The target was a DNA-binding protein from Acidobacteriota: MMLGKDTDTSQDPLSIARIRDLFLHPRPTYMPAAAAEAIGMSVEDVEGWMEVGELEGIVAAGAVVLPWDELVSFAMGFWEQADIEAALGADAADALPELLLLCDLEVRIPRIEVVALERLAARDGKSVDAVLASELRDLVSAQSEWLSRVIPGFEAALAWPY

The starting binder was this nanobody, numbered sequentially along the chain: QVQLVESGGGSVQAGGSLRLSCAASGKGNKPLAMGWFRQAPGKEREGVAALTTRKDTTYYADSVKGRFTVSLDNAKNTVYLQMNSLKPEDTALYYCAATTGGGSDPLDPDLYTYWGQGTQVTVSA

Predicted structure:
Amino acid sequence: MMLGKDTDTSQDPLSIARIRDLFLHPRPTYMPAAAAEAIGMSVEDVEGWMEVGELEGIVAAGAVVLPWDELVSFAMGFWEQADIEAALGADAADALPELLLLCDLEVRIPRIEVVALERLAARDGKSVDAVLASELRDLVSAQSEWLSRVIPGFEAALAWPY
Amino acid sequence: QVQLVESGGGSVQAGGSLRLSCAASGKGNKPLAMGWFRQAPGKEREGVAALTTRKDTTYYADSVKGRFTVSLDNAKNTVYLQMNSLKPEDTALYYCAATTGGGSDPLDPDLYTYWGQGTQVTVSA
Repeated sequence: MMLGKDTDTSQDPLSIARIRDLFLHPRPTYMPAAAAEAIGMSVEDVEGWMEVGELEGIVAAGAVVLPWDELVSFAMGFWEQADIEAALGADAADALPELLLLCDLEVRIPRIEVVALERLAARDGKSVDAVLASELRDLVSAQSEWLSRVIPGFEAALAWPY
Repeated sequence: QVQLVESGGGSVQAGGSLRLSCAASGKGNKPLAMGWFRQAPGKEREGVAALTTRKDTTYYADSVKGRFTVSLDNAKNTVYLQMNSLKPEDTALYYCAATTGGGSDPLDPDLYTYWGQGTQVTVSA
């Protein structure tokens, strides 16, 4: 049995390098070609998403560019949080608000829910953690007005990276 | 790697309603757009309705605006097409599609990489 080798992980070195560069060495703005390289997408695809408004550019010095916060928000739509934090390693706390970092939660719930979560995760090609986190986000969002008043930094963390 | 399975098709009289569902599964990056396409006999596949998954922007063919609604349940990776006020010209094989790539027109079939096998919708006069 092979143990602990990097070649056994789901992330490749180029994806790790891209995540690390984008989160740890931000530029204020990115030309479409630079954005494409930063997130591992073709420039044609980046420009396509800009045209439909999924990536919102701004005009700077006569060119349309992508602000760092817009590019990060877009990339987090397809990079999973666990993969981002794995790529950042010990540097994750420097790159992300503390409230957004993954942490462990130990719960005791009926077996039927555990089995259901495992089957839903398998069906959708997601981890159980991702399936559960999505439902918890909905719960938290429904209470966000009150939570913003009682948790320091809550509103800013929800709005990050903006 | 993404598998798409449509359901909810059937026969209905003109003026009726149907709701199509498309469950996405499999490994890989989350789709950046999902949409519904249709193909009537002897015609080319055409875009019906689509949405982007981050900003939740919706797109509709002119022929269905005001009658059809596309929506996404991110928790279930399921996209829906609510079809109201159905007309005989809506009769077609309806396909769900998804893409992780970009393009300038979310209703363009060429943007889409992953396709379901289709579900038949038949609207009788």

All structures and outcomes here were computed, not measured by experiment.

## Candidate 1

We begin with G26->P, Y59->N, G103->A and S104->E. The binder's glycines had grazed the target, G26 at D124 and G125, and G103 at G48, W49 and V52. Y59 had hydrogen-bonded to the target's V52 backbone, and S104 had rested on its E51.

In silico, these substitutions lowered affinity, so the starting design remained the parent. No reliable pose emerged, though a glutamate beside the target's E51 may have been repelled.

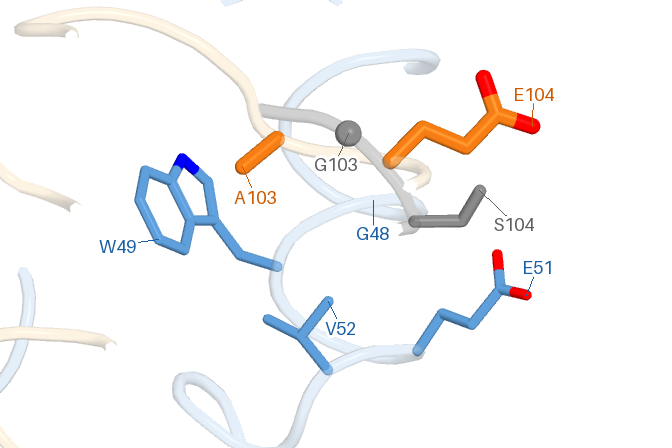
S104->E and G103->A near the target's G48, W49, E51 and V52, with old side chains gray, new ones orange and target residues blue. These views use one predicted model apiece and draw its polar contacts as dashes; the description keeps to bonds found in a majority of the models.

## Candidate 2

Next came L32->M and K55->R. L32 had lain against the target's W49, F74 and F78, while K55 had bonded through its backbone to the target's E54 and formed salt bridges with E56 and E70.

Binding dropped, per the model, and the complex became uncertain. Both substitutions were conservative, so shape may have mattered alongside greasiness and charge.

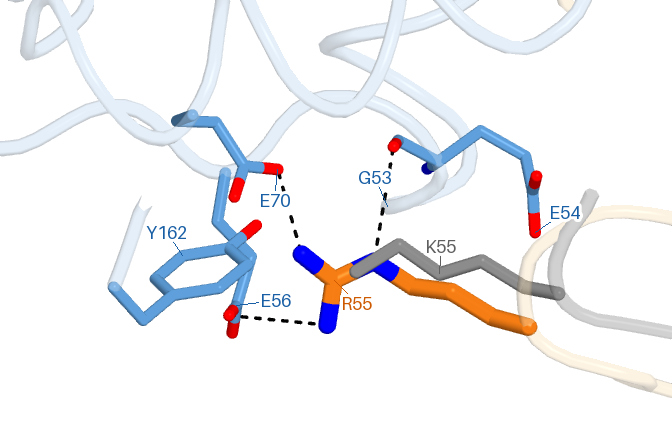
K55->R with the target's E54, E56 and E70.

## Candidate 3

The binder was changed by N29->Y, K30->R, G102->T and G103->I. In CDR1, N29 had leaned on the target's F78, and K30 had brushed G77 and F78. In CDR3, the G102 backbone had bonded to the target's D45, with G103 alongside.

What followed was a predicted impairment, with no dependable placement. Two branched side chains might have restricted a loop that relied on glycine's flexibility.

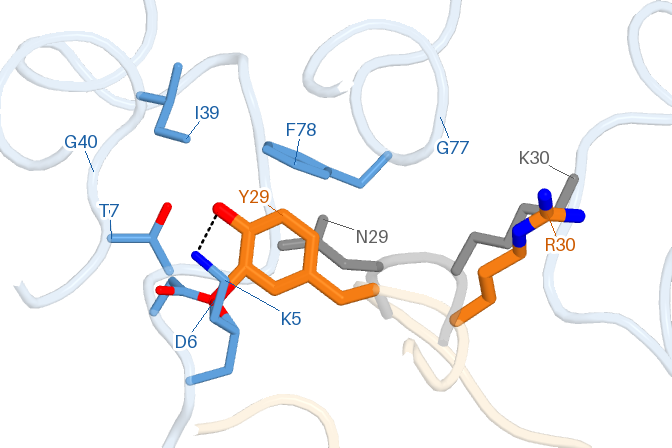
N29->Y and K30->R with target residues including G77 and F78.

## Candidate 4

Now consider R54->Y, G101->P and P106->L. The binder's R54 had formed salt bridges with the target's E54 and E70 and contacted S73 and F74. G101 had made a backbone hydrogen bond to the target's W49, and P106 had sat against V52.

If these were made, binding would probably be compromised. The model could not settle on a pose. Tyrosine could not replace arginine's salt bridges, and proline would have constrained the backbone, so either was a plausible cause.

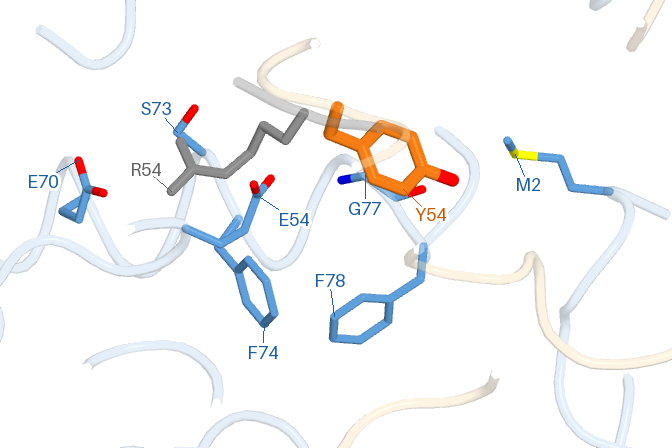
R54->Y with the target's E54, E70, S73 and F74.

## Candidate 5

G101->Y and S104->T altered two CDR3 residues, the first bonded to the target's W49 and the second resting on E51.

This variant was predicted to bind more weakly than the parent. Its position on the target was unclear, but a large ring so near the target's W49 might have caused crowding.

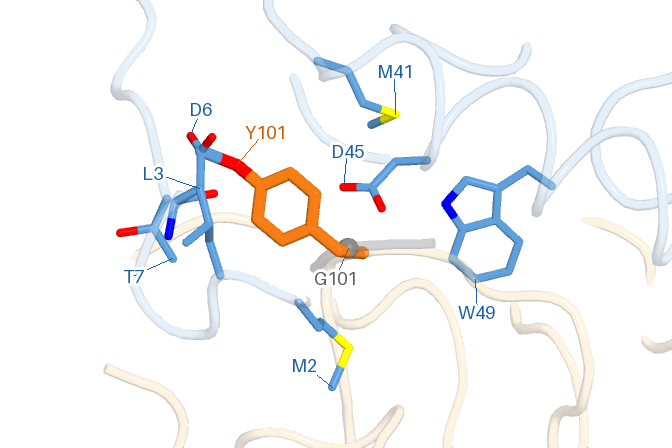
G101->Y with the target's M41, D45 and W49.

## Candidate 6

N29->P and G103->S replaced the asparagine against the target's F78 and the glycine skimming G48, W49 and V52.

Compared with the parent, the prediction came out better, and this became the new parent. P29 made no lasting contact, but S103 settled against the target's W49, and the binder's G26 gained a backbone-to-backbone bond with the target's R123. Perhaps proline set the shape of CDR1 while serine added contact with little bulk; their contributions were not separated.

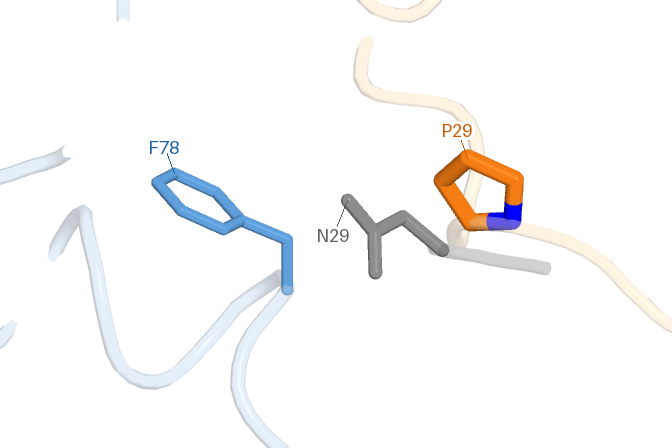
N29->P with the target's F78.

## Candidate 7

Then came K30->R, G102->R and S104->T. K30 had lightly touched the target's G77, F78 and E80, G102 had bonded to D45, and S104 had brushed G48, E51 and V52.

In silico, affinity fell sharply, and no trustworthy pose remained. Adding positive charge near the target's acidic D45 was apparently not enough to make this combination fit.

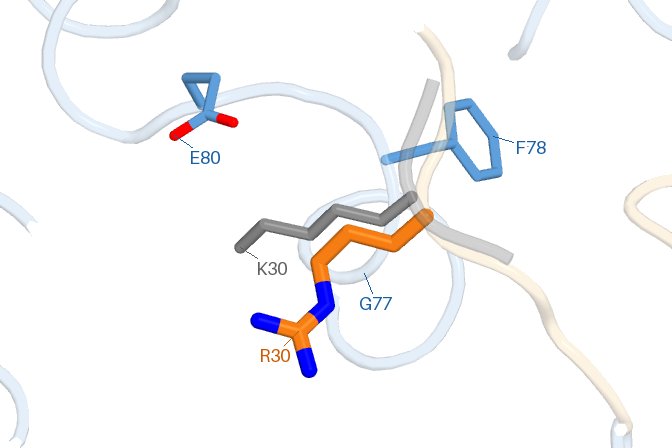
K30->R with the target's G77, F78 and E80.

## Candidate 8

L32->Y, R54->D and S103->Y were tried together. L32 had occupied the target's aromatic patch, R54 had paired with its E54 and E70, and S103 had touched W49.

Binding dropped steeply, per the model, leaving the docking unresolved. Aspartate would have faced two target glutamates, probably turning attraction into repulsion, although the tyrosines could also have interfered.

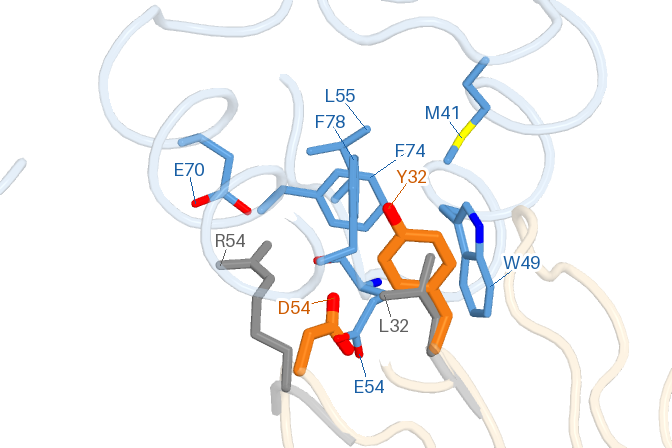
R54->D and L32->Y laid onto the parent's pose, with the target's W49, E54, E70, F74 and F78.

## Candidate 9

The binder was changed by G26->L and G101->E. Both glycines had hydrogen-bonded through their backbones, to the target's R123 and W49 respectively.

What followed was a large predicted impairment, without a credible complex. Leucine may have disfavored the backbone shape at position 26, and glutamate would have brought bulk and negative charge near the target's D45.

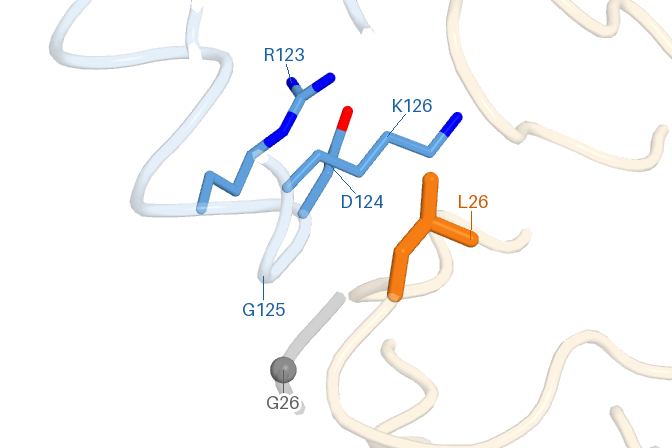
G26->L laid onto the parent's pose, with the target's R123, D124, G125 and K126.

## Candidate 10

G102->Y and S103->F put rings where the binder had bonded to the target's D45 and leaned on its W49.

If both were made, binding would probably be severely compromised. The model gave no firm placement. Aromatic residues can stack with tryptophan, but two in a row may have been too much for this stretch.

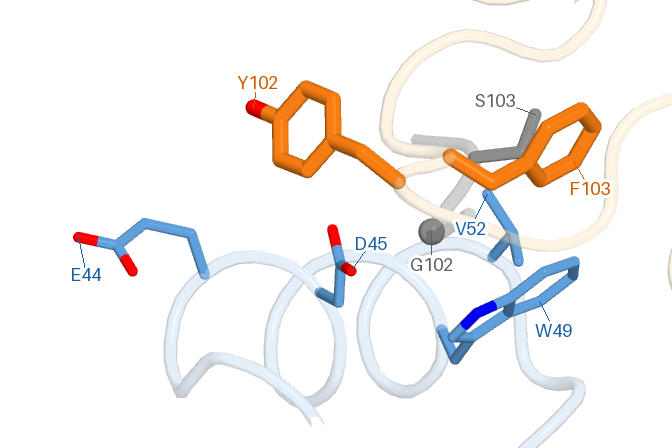
G102->Y and S103->F with the target's E44, D45, W49 and V52.

## Candidate 11

T99->I, G101->I, G102->F and S104->V made CDR3 more hydrophobic. T99 had lacked steady contact, the glycines had bonded to the target's W49 and D45, and S104 had grazed the same helix.

This variant was expected to bind far more weakly than the parent. With the pose in doubt, I can only suggest that the added bulk disrupted the loop's close backbone approach.

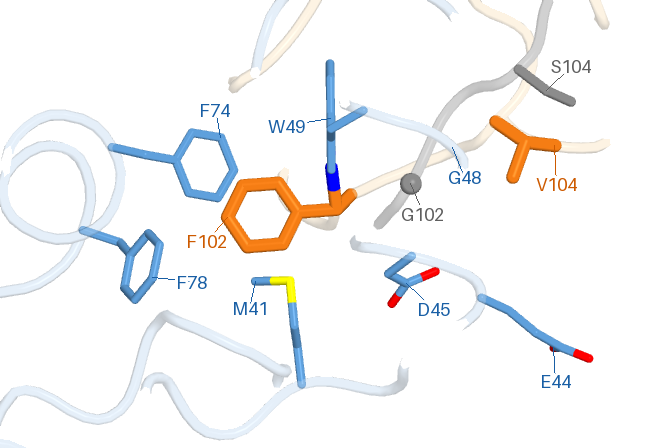
G102->F and S104->V with the target's D45, G48 and W49.

## Candidate 12

Next were T57->R and P106->L. T57, in CDR2, had made no consistent contact, while P106 had rested on the target's V52.

Against the parent, the computed result was better, and both were carried forward. R57 hydrogen-bonded to the target's G53 backbone and formed a salt bridge with E56. L106 only brushed the target's W49 and V52, while the binder's Y59 now leaned on V52. Another positive charge beside this acidic loop was a likely benefit, though it was not tested alone.

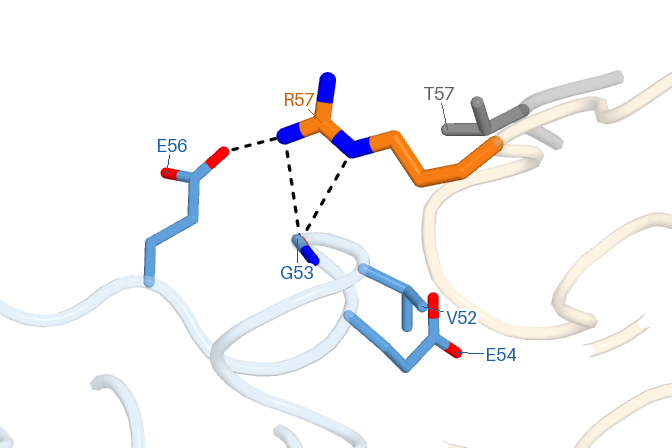
T57->R with the target's V52, G53, E54 and E56.

## Candidate 13

K30->R and G102->Y were now paired. In this parent, K30 had lain against the target's M2, and G102 had still bonded to D45.

In silico, the pair lowered affinity. R30 only skimmed the target's G77, while Y102 kept the backbone bond and pressed against G48, and the pose shifted. So a ring could be accommodated here, but perhaps only by moving the binder; the lost M2 contact might also have counted.

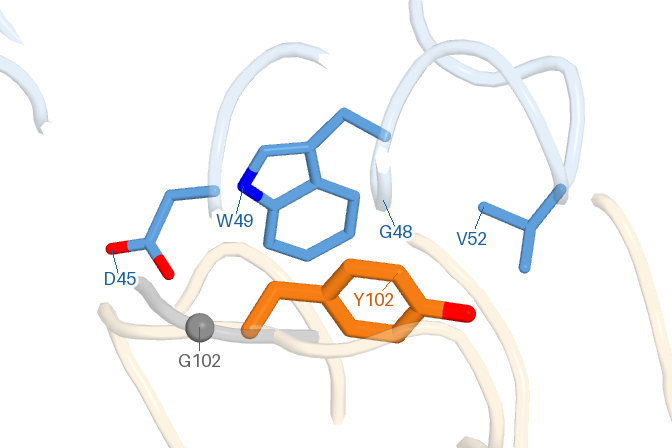
G102->Y with the target's D45, G48, W49 and V52.

## Candidate 14

M34->F, G101->A and T113->D were tried next. Neither M34 nor T113 had held a contact, and G101 had by now only grazed the target's D45 and W49.

Binding rose, per the model, making this the parent. A101 touched the same residues just as lightly, and F34 and D113 made no steady contact. The contacts did not explain the gain, though position 101 evidently tolerated a methyl group.

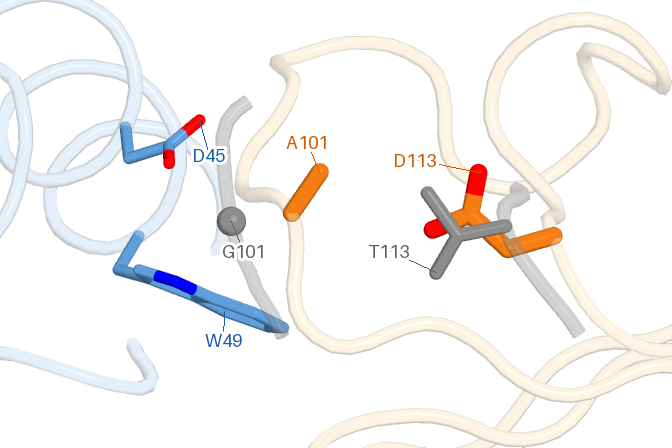
G101->A and T113->D, shown with the target's D45 and W49.

## Candidate 15

The binder was changed by G102->I and S103->D. G102 had bonded to the target's D45, and S103 had lightly met G48, W49 and V52.

What followed was a severe predicted impairment, with no convincing pose. Branching may have strained the loop, and aspartate may have been unwelcome beside an acidic target helix.

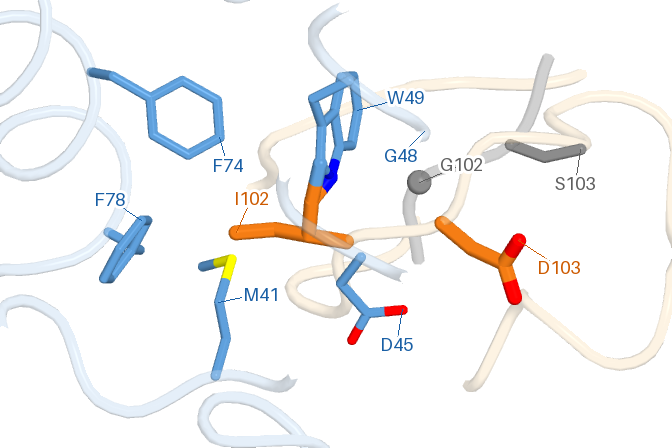
G102->I and S103->D with the target's D45, G48 and W49.

## Candidate 16

Consider A33->L, T100->N, D110->N and Y112->F. A33 had rested on the target's W49 and T100 had brushed it, while D110 and Y112 had no regular contacts.

If these were made, binding would probably be improved, and this became the parent. L33 still lay against the target's W49, N100 bonded to it through the backbone, and N110 and F112 remained without steady contact. The binder's S25 and G26 moved from the target's R123 to D124, K30 gained a bond to the target's M76 backbone, and R54 lost its own backbone bond to the target's E54. A snugger fit around the tryptophan might have helped, as might shedding a negative charge.

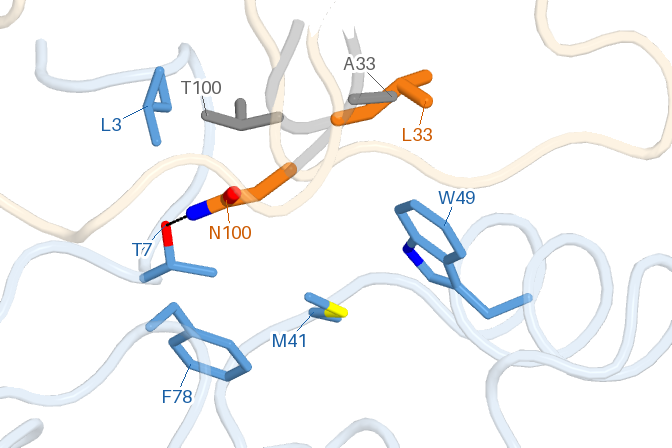
T100->N and A33->L with the target's M41, W49 and F78.

## Candidate 17

N100->S and F112->Y replaced the asparagine bonded to the target's W49 and restored a tyrosine where phenylalanine had made no steady contact.

This variant was predicted to bind more weakly than the parent. S100 merely grazed the target's W49, and Y112 found no lasting partner. The binder's K30 traded bonds to the target's M76 and F78 backbones for a salt bridge with E80, S25 left D124, and R54 gained a backbone bond and a salt bridge with the target's E54. The lost contacts seemingly outweighed the new ones.

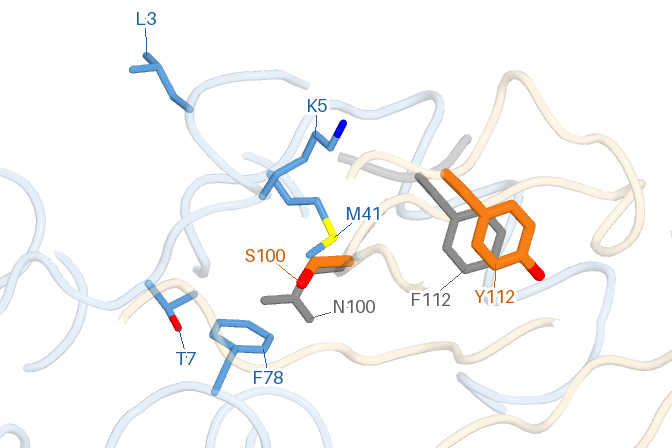
N100->S and F112->Y with the target's M41 and F78.

## What the predictions favored

The best design was candidate 16, which also carried the substitutions of candidates 6, 12 and 14: QVQLVESGGGSVQAGGSLRLSCAASGKGPKPLLFGWFRQAPGKEREGVAALTTRKDRTYYADSVKGRFTVSLDNAKNTVYLQMNSLKPEDTALYYCAATNAGSSDLLDPNLFDYWGQGTQVTVSA

It had a confidently modelled interface and was predicted to bind far better than the starting nanobody.

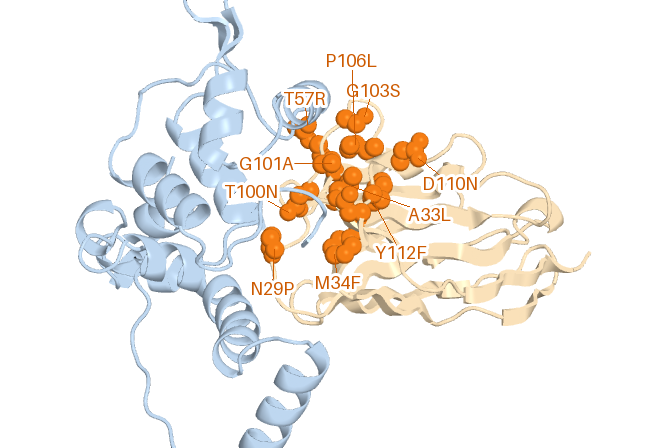
The final complex, with the target pale blue, the binder pale orange and side chains differing from the start as orange spheres.

Because substitutions always came in groups, the preferences at single positions are inferences. On the target's aromatic patch of W49, F74 and F78, the predictions favored aliphatic side chains, the binder's L32 and L33. Around the target's E54, E56 and E70, they favored positive charge and hydrogen bonding, supplied by the binder's R54, K55 and R57, with T52 assisting.

Along the target's helix from D45 to V52, they favored backbone bonds from the binder's N100 and G102, small residues at 101 to 104, and L106 against the target's V52. At the edge, the binder's S25 and G26 met the target's D124, and K30 bonded to the target's M76 and F78 backbones.

The predictions argued against bulky, branched or acidic residues at binder positions 101 to 104, and every candidate that replaced G26, K30, L32, R54 or K55 also fared worse. Overall, they favored a binder with leucines on the aromatic patch, basic residues facing the glutamates, and a slim CDR3 tip lying close to the helix.